# Side-chain swaps in a nanobody against beta-lactamase

Target, a beta-lactamase from Arcobacteraceae: MKKIVLFFILVKSLYAENFNDVTKALEKDDYKNAYTILKSLENKQDKNVLFELARLYDYGCWVRQNISEAVKYYKKAAALGHVEAKYNLGIIYYLGEDNLKNSDGKITACNKYMDEKDDIKPSLAVLQADDKEALNWFLKANKEGHSEAKNSINLICDSKPEICKQK

Starting nanobody, numbered sequentially: QVQLQESGGGLVQAGGSLRLSCAASAAPWSVPGMGWYRQAPGKERAAAAAAHGGYTLSAADSVKGRFTISRDNAKNTVYLQMNSLKPEDTAVYYCAASRYGEGSERYWGQGTQVTVSS

Modelled complex:
């Protein structure tokens, strides 16, 4: 076997193993290990890595909930074609940051966090609800065949038909 | 694979209450987009009171303040408490979840019928 083919196989195996390690860590609720691996891969232009990292900041698992960081990583994943990232951005802009915290306190199983001194501090600018921005993200997700995006579009358009009309 | 099992549906008179349960066979936080959806006869499926990744998403103004989502981590179970039920709440209620790391595929329960009589 030529060295070039062996090197390519080894490199591909390392990427697959590392992403498998993220998945395995998440399935065991090992969010510390998942976060560590995801951060080491964050500059590799991988939409799945960016999406999962965004999810940790979104829900507050190992890292405390940080909606500005979640949006940053979701936007990067969406730019690379991640469909669920587009849908989740729609949800975030539909609800606004203040409406997200009540749900997290009752739904997540995340009860272990990094030291507060190591956390990324939340933005002072609280993300406000924005139905037009939400609609735009839901439309992008719907164009890619997201199974629930149409329902969210209908929810917005039934309540605010003026932002959905094209004359 | 994520398997979801709903229970707690049934027939109830207007003004009554029901609590729906959804038990997940996988750890729910490895499946973070859990929520409740409903489908009335002849309508598209819409979020009833979604806990979509820890969010609440109301499908209609009529469900605001009447539905509450909670979770028992020890049982991997998410609940939908429905109060002050109205005939228009009649629908099949679905638990849904999305899985990490395998695209955006959403897993659905079988559905549980809720019927609210006048």
């Amino acid at each position: 076997m030529k060295k070039i083919v062996l090197f390519f196989i080894l490199v591909k195996s390392l990427y697959a193993e590392n992403f498998n390690d993220v998945t395995k860590a998440l399935e065991k609720d090992d969010y510390k290990n998942a976060y560590t691996i995801l951060k080491s891969l964050e500059n590799k232009q991988d939409k799945n890595v960016l999406f999962e990292l965004a999810r940790l900041y979104d829900y507050g698992c190992w890292v405390r909930q940080n909606i500005s960081e979640a949006v940053k990583y979701y936007k990067k994943a969406a730019a690379l074609g991640h469909v669920e990232a587009k849908y989740n951005l729609g949800i975030i802009y539909y609800l606004g940051e203040d409406n997200l915290k009540n749900s997290d306190g009752k739904i997540t199983a995340c009860n272990k966090y990094m030291d507060e001194k190591d956390d990324i501090k939340p933005s002072l600018a609280v993300l406000q609800a924005d139905d037009k921005e939400a609609l735009n993200w839901f439309l992008k997700a719907n164009k890619e065949g997201h199974s629930e995006a149409k329902n969210s579009i209908n929810l917005i358009c039934d309540s605010k038909p003026e932002i959905c009309k094209q004359k | 694979q994520v398997q979801l099992q709903e229970s707690g549906g049934g027939l109830v008179q207007a003004g009554g209450s029901l609590r729906l349960s959804c038990a997940a066979s996988a750890a729910p936080w490895s499946v973070p987009g859990m929520g409740w959806y409903r489908q009335a006869p002849g309508k598209e499926r819409a979020a009833a009171a979604a806990a979509h990744g820890g969010y609440t998403l109301s499908a209609a103004d009529s469900v605001k303040g009447r539905f509450t989502i909670s979770r028992d981590n020890a049982k991997n179970t998410v609940y939908l408490q429905m109060n002050s039920l109205k005939p228009e709440d009649t629908a099949v209620y679905y638990c849904a979840a999305s899985r990490y790391g395998e695209g955006s595929e959403r897993y659905w329960g079988q559905g549980t019928q809720v019927t609210v009589s006048s």

Every structure here is predicted, and effects on binding come from scoring those models, not from measurement.

## Ser58Pro

The binder's Ser58, in CDR2, only grazes target Tyr94 and Leu155. With proline there, the design ranks far higher and becomes the template, the basis for further swaps. Pro58 rests against target Tyr94, and binder His52 gains hydrogen bonds to target Glu84 and Glu148. The ring probably adds nonpolar contact while steadying the loop.

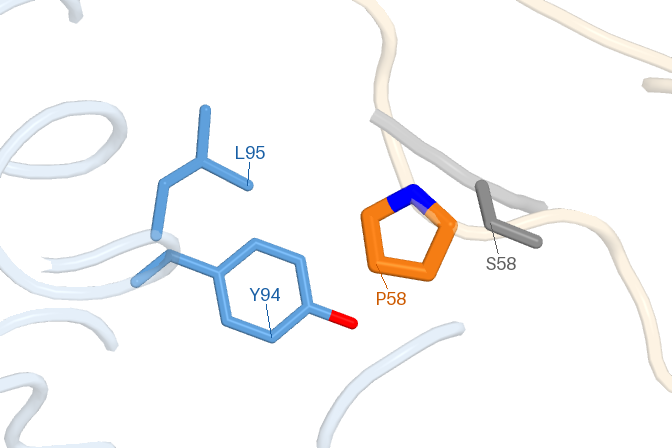
Ser58Pro beside target Tyr94 and Leu95, with the old side chain gray, the new one orange and target residues blue. Dashes in these pictures mark polar contacts in a single prediction; only those that persist from model to model count as bonds in the text.

## His52Asp

His52, in CDR2, hydrogen-bonds to target Glu84, Asn88 and Glu148 and lies against Tyr87. Aspartate is predicted to impair binding severely. No reliable pose emerges, plausibly because the two glutamates repel another negative charge.

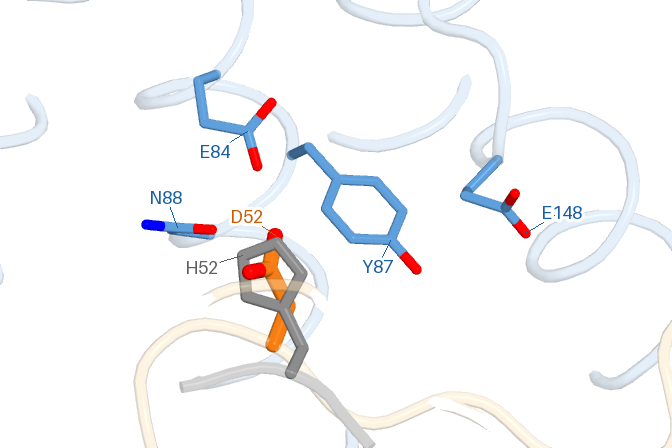
His52Asp with target Glu84, Tyr87, Asn88 and Glu148.

## Ser98Lys + Arg106Leu

In CDR3, Ser98 hydrogen-bonds to target Ser147 and Glu148, and Arg106 to the Ser147 backbone. The pair ranks lower. Lys98 forms a salt bridge with target Glu84 and Leu106 touches Ser147 and Glu148, but binder His52 loses both glutamate bonds, which may outweigh these gains.

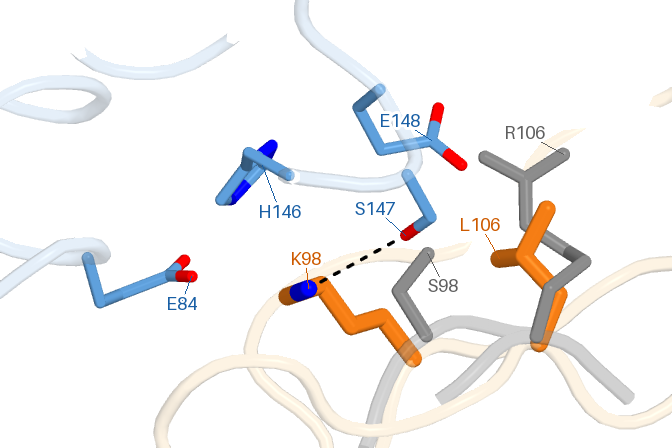
Ser98Lys + Arg106Leu near target Glu84, Ser147 and Glu148.

## Gly54Pro + Gly103Pro

The backbone of CDR2's Gly54 hydrogen-bonds to target Ser103, while CDR3's Gly103 has no consistent partner. This design outperforms the template in silico and replaces it. Pro54 meets target Tyr59, and Pro103 meets Val83 while bonding to Ser147 through its backbone. Either proline might help by stiffening its loop.

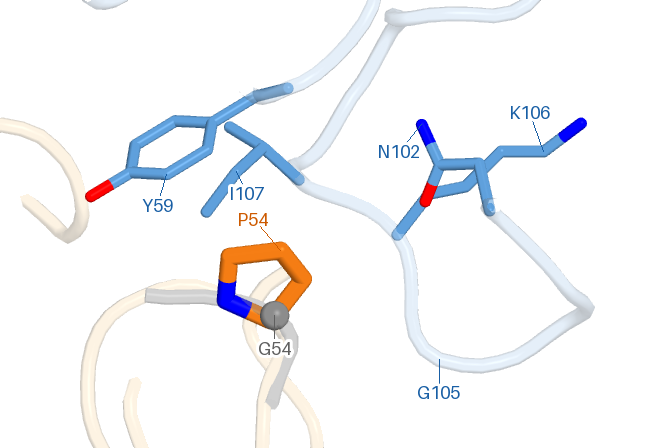
Gly54Pro with target Tyr59, Gly105 and Ile107.

## Tyr55Ile

Tyr55, in CDR2, hydrogen-bonds to target Asp58 and Gln65 and nestles among Tyr59, Leu95 and Leu100. Isoleucine is far inferior by the score. The binder cannot be placed confidently, suggesting that this site needs a larger side chain able to hydrogen-bond.

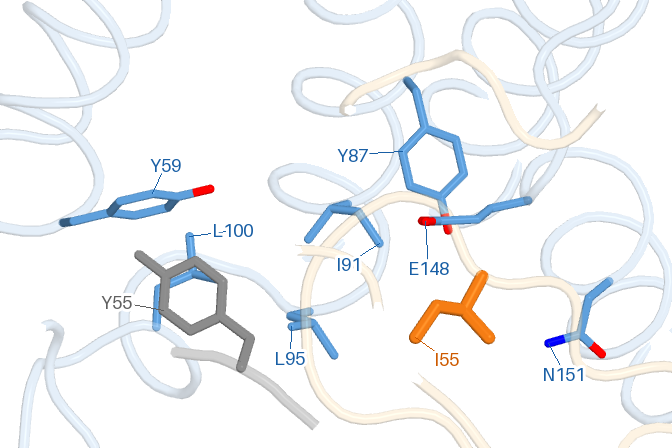
Tyr55Ile overlaid on the template's pose, near target Tyr59, Leu95 and Leu100.

## Gly33Arg + Ser98Arg + Pro103Leu

CDR1's Gly33 brushes target Glu148, Ser98 bonds to that glutamate, and Pro103 contacts target Val83 and Ser147. The combination ranks much lower. Arg33 and Arg98 form salt bridges with target Glu148 and Glu84, respectively, and Leu103 keeps proline's contacts. Binder Leu57 loses target Leu155, but the contacts hardly explain so large a drop.

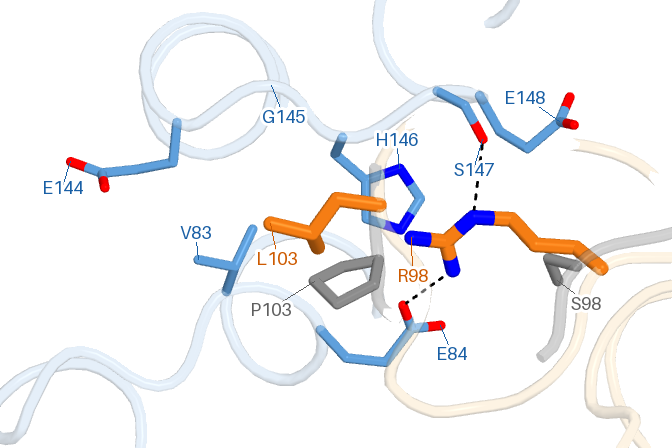
Pro103Leu + Ser98Arg beside target Val83, Glu84 and Ser147.

## His52Arg + Tyr55Trp

In this template, His52 bonds to target Asn88 and Glu148, and Tyr55 to Asp58 and Gln65. Predicted binding is greatly impaired. Arg52 pairs with target Glu84 and Glu148 but lacks the Asn88 bond, while Trp55 retains a bond to Asp58. Complementary charge is apparently not enough.

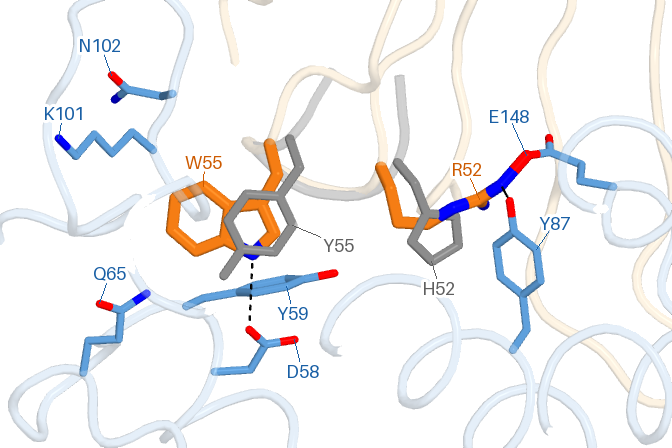
His52Arg + Tyr55Trp with target Asp58, Tyr59, Tyr87 and Glu148.

## Tyr55Trp

Here only Tyr55, the partner of target Asp58 and Gln65, changes. The design ranks about level with the template, which is retained. Trp55 bonds to target Asp58 and covers Leu95 and Leu100, so another aromatic hydrogen-bond donor seems acceptable. That points to His52Arg as the likely liability in the preceding pair.

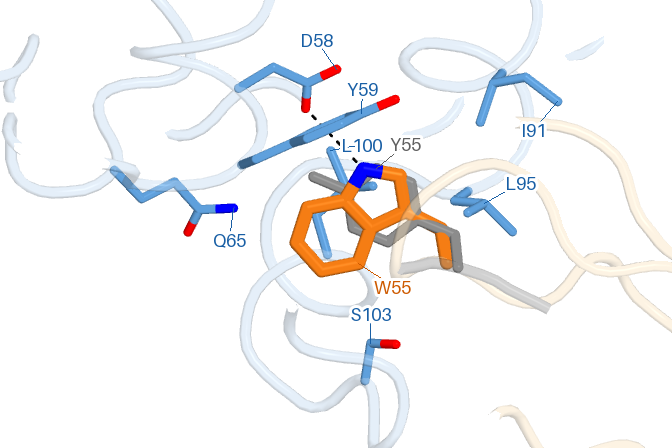
Tyr55Trp among target Asp58, Gln65, Leu95 and Leu100.

## Pro32Ser + Gly33Ile

In CDR1, Pro32 makes no lasting contact and Gly33 skims target Glu148. The score is essentially unchanged, and neither swap is kept. Ser32 stays free, while Ile33 reaches target Tyr87 and Glu148. Lost contacts with target Leu155 and Thr108 may offset that gain.

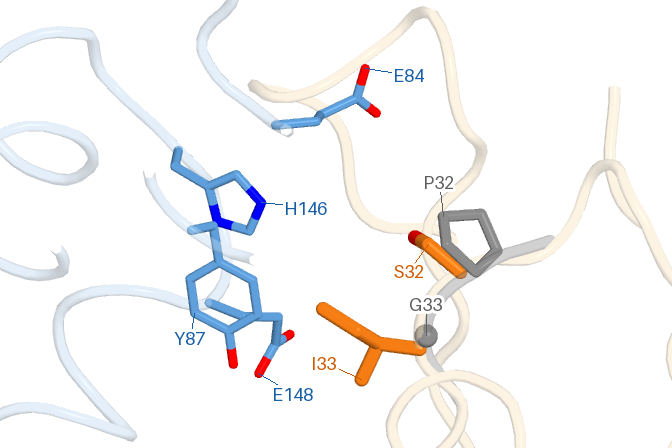
Pro32Ser + Gly33Ile near target Tyr87 and Glu148.

## Pro28Ile + Tyr100Leu + Ser104Gly

CDR1's Pro28 has no stable partner. In CDR3, Tyr100 lies against target Phe51, Glu52 and Glu84, and Ser104 grazes Gly145 and Ser147. Together the swaps are predicted to improve binding, and all enter the template. Ile28 reaches target Ile107, binder Leu100 keeps Phe51 and Glu84, and Gly104 sits free. Binder Trp29, His52 and Ser98 gain hydrogen bonds to target Tyr31, Glu84 and Ser147, respectively. The loops may fit better overall, though no single swap can be credited.

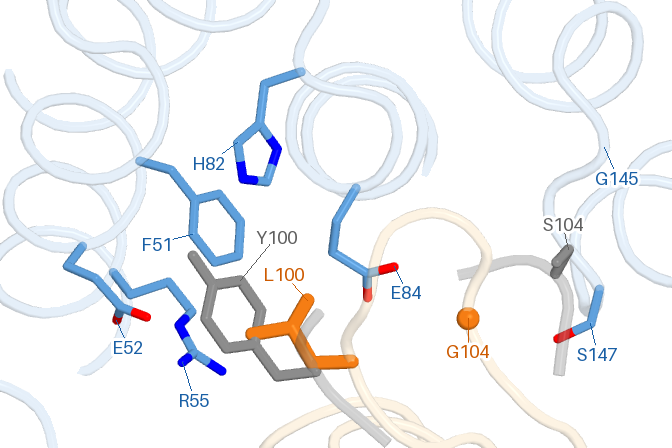
Tyr100Leu + Ser104Gly with target Phe51, Glu84 and Ser147.

## His52Leu + Tyr55Met + Leu100Met

His52 and Tyr55 hydrogen-bond to acidic target residues, and binder Leu100 touches target Phe51 and Glu84. The design underperforms badly in silico. It yields no dependable pose, probably because nonpolar side chains cannot replace those bonds.

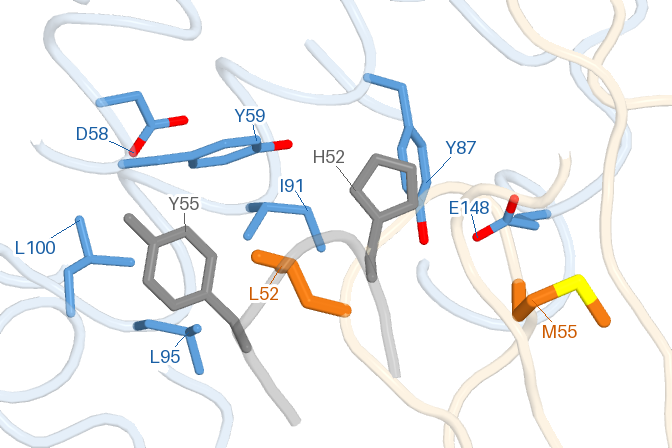
His52Leu + Tyr55Met overlaid on the template's pose, near target Asp58, Tyr87 and Glu148.

## Pro54Phe + Tyr55Ile + Ser98Ala

Pro54 contacts target Tyr59, Ser103 and Gly105, Tyr55 bonds to Asp58 and Gln65, and Ser98 to Ser147 and Glu148. This set ranks far below the template. The binder shifts, leaving Phe54 on target Ile107 and Cys110, Ile55 on Leu100, and Ala98 scarcely reaching Glu84. Tyr55Ile, already damaging alone, probably contributes.

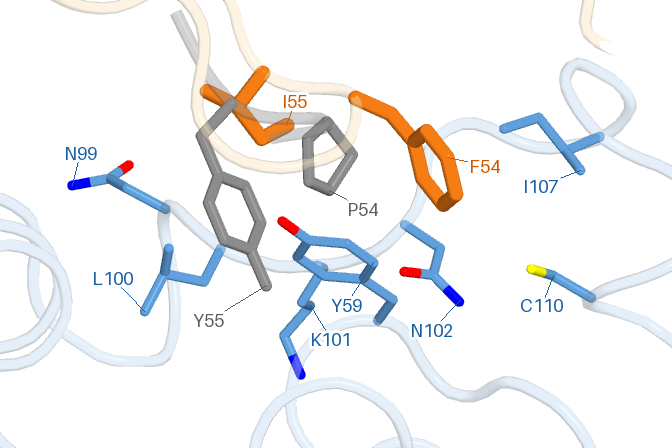
Pro54Phe + Tyr55Ile beside target Leu100, Ile107 and Cys110.

## His52Gln + Gly53Met + Tyr55Trp

Within CDR2, His52 bonds to target Glu84, Asn88 and Glu148, Gly53 lightly touches Tyr59, and Tyr55 holds Asp58 and Gln65. The swaps are predicted to impair binding sharply. No convincing pose results. Since tryptophan was tolerated earlier, suspicion falls on losing histidine or crowding position 53.

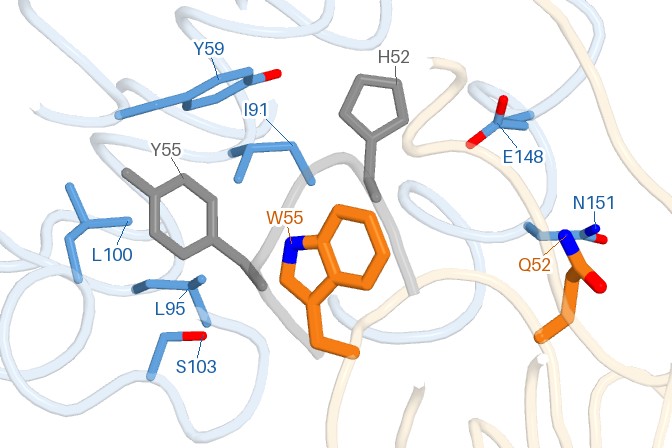
His52Gln + Tyr55Trp overlaid on the template's pose, near target Tyr59, Leu95 and Glu148.

## Ile28Leu + Gly53Phe + Leu57Glu

Ile28 touches target Ile107, Gly53 brushes Tyr59, and CDR2's Leu57 sits against Ile91, Tyr94 and Leu155. By the score, the result is greatly inferior. In an altered pose, Leu28 and Phe53 find no steady partners and Glu57 only skims target Leu95. Bringing charge to a hydrophobic patch is one plausible cause.

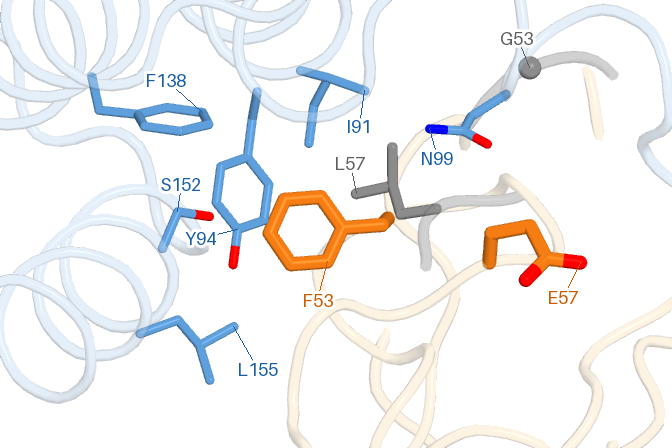
Gly53Phe + Leu57Glu near target Ile91, Tyr94 and Leu155, with the template overlaid on the new pose.

## Trp29Tyr + Tyr55Trp

CDR1's Trp29 spans target Leu26, Tyr31, Arg55, Leu56, Tyr59 and Cys61, while Tyr55 bonds to Asp58 and Gln65. The pair ranks much lower. The binder moves: Tyr29 lacks the contact with target Leu56 and the bond to Tyr31, and Trp55 extends toward Ile67 and Ile92. Given Tyr55Trp's earlier neutrality, the smaller ring at 29, or the combination, is probably responsible.

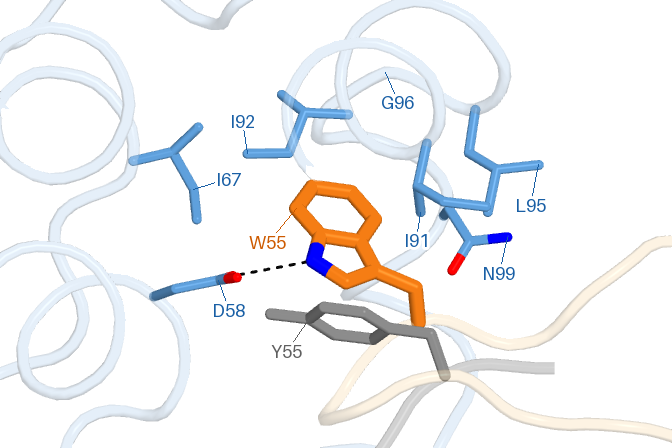
Tyr55Trp with target Asp58, Ile67, Ile92 and Leu95.

## Pro54Tyr + Tyr55Leu + Arg106Asn

Pro54 rests on target Tyr59 and Gly105, Tyr55 engages Asp58 and Gln65, and Arg106 bonds to Ser147. In silico, this design underperforms by a wide margin. Its placement is uncertain, so contacts offer no explanation, though an aliphatic residue at 55 recalls Tyr55Ile.

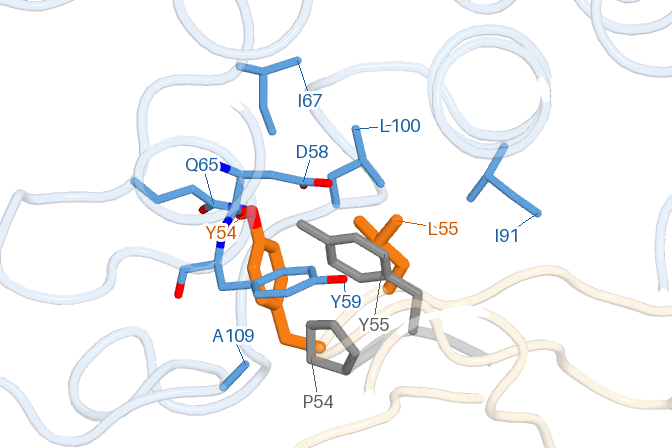
Pro54Tyr + Tyr55Leu near target Asp58, Tyr59 and Gln65.

## Pro54Gln + Tyr55Val + Leu100Arg

Pro54 and Tyr55 both lean on target Tyr59, and binder Leu100 on Phe51 and Glu84. The ranking falls steeply. In a displaced pose, Gln54 meets target Ile107 and Ala109, Val55 touches target Leu100, and Arg100 forms a salt bridge with Glu52. Losing tyrosine's ring and hydrogen bonds may again matter.

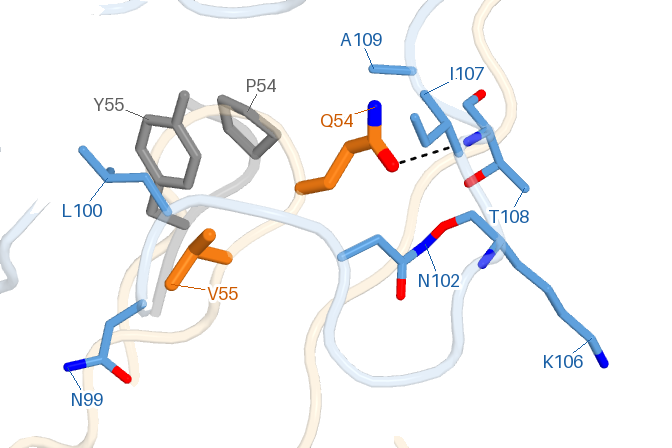
Pro54Gln + Tyr55Val beside target Leu100, Ile107 and Ala109.

## Trp29Leu + Leu57Ala

Trp29 covers the target patch around Tyr31, and Leu57 the one around Tyr94. Shrinking both is predicted to impair binding heavily. No trustworthy pose remains, likely because too much hydrophobic contact is removed.

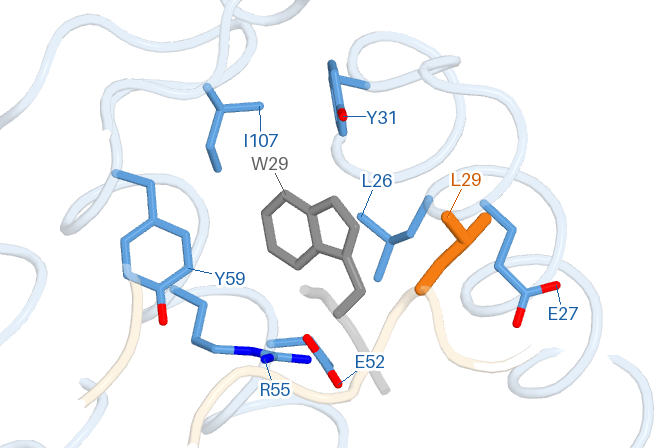
Trp29Leu overlaid on the template's pose, near target Leu26, Tyr31 and Tyr59.

## The resulting nanobody

The best design carries Pro28Ile + Gly54Pro + Ser58Pro + Tyr100Leu + Gly103Pro + Ser104Gly. It ranks far above the start, and its interface is predicted with confidence.

Final sequence: QVQLQESGGGLVQAGGSLRLSCAASAAIWSVPGMGWYRQAPGKERAAAAAAHGPYTLPAADSVKGRFTISRDNAKNTVYLQMNSLKPEDTAVYYCAASRLGEPGERYWGQGTQVTVSS

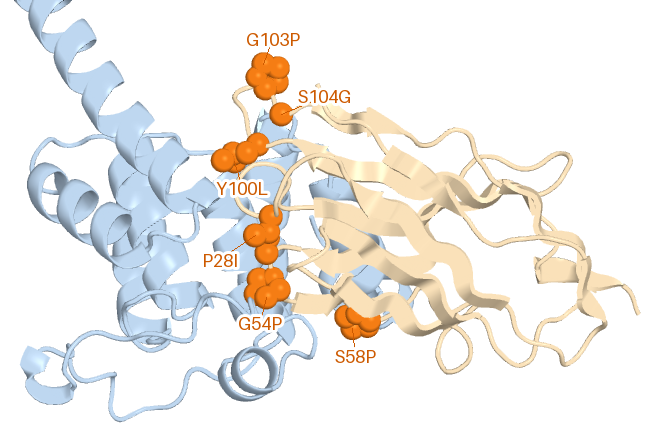
The final complex, with the target pale blue, the binder pale orange and changed side chains as orange spheres.

## What this target wants

The predictions favor a compact, hydrogen-bonding histidine at binder position 52, facing target Glu84, Asn88 and Glu148, and an aromatic donor at 55, tyrosine or tryptophan, facing target Asp58. They also favor tryptophan at 29 and leucine at 57 for hydrophobic packing, and a small polar serine at 98, although that evidence comes from combined swaps.

Around this core, the models prefer proline at 58 against target Tyr94, prolines at 54 and 103 as a pair, and binder Ile28, Leu100 and Gly104 as a group.

They disfavor aspartate or arginine at 52 and aliphatic residues at 55, and, less certainly, bulk at 53 or charge at 57. Added salt bridges are no shortcut: every design that introduces lysine or arginine opposite the target's glutamates ranks lower than its template.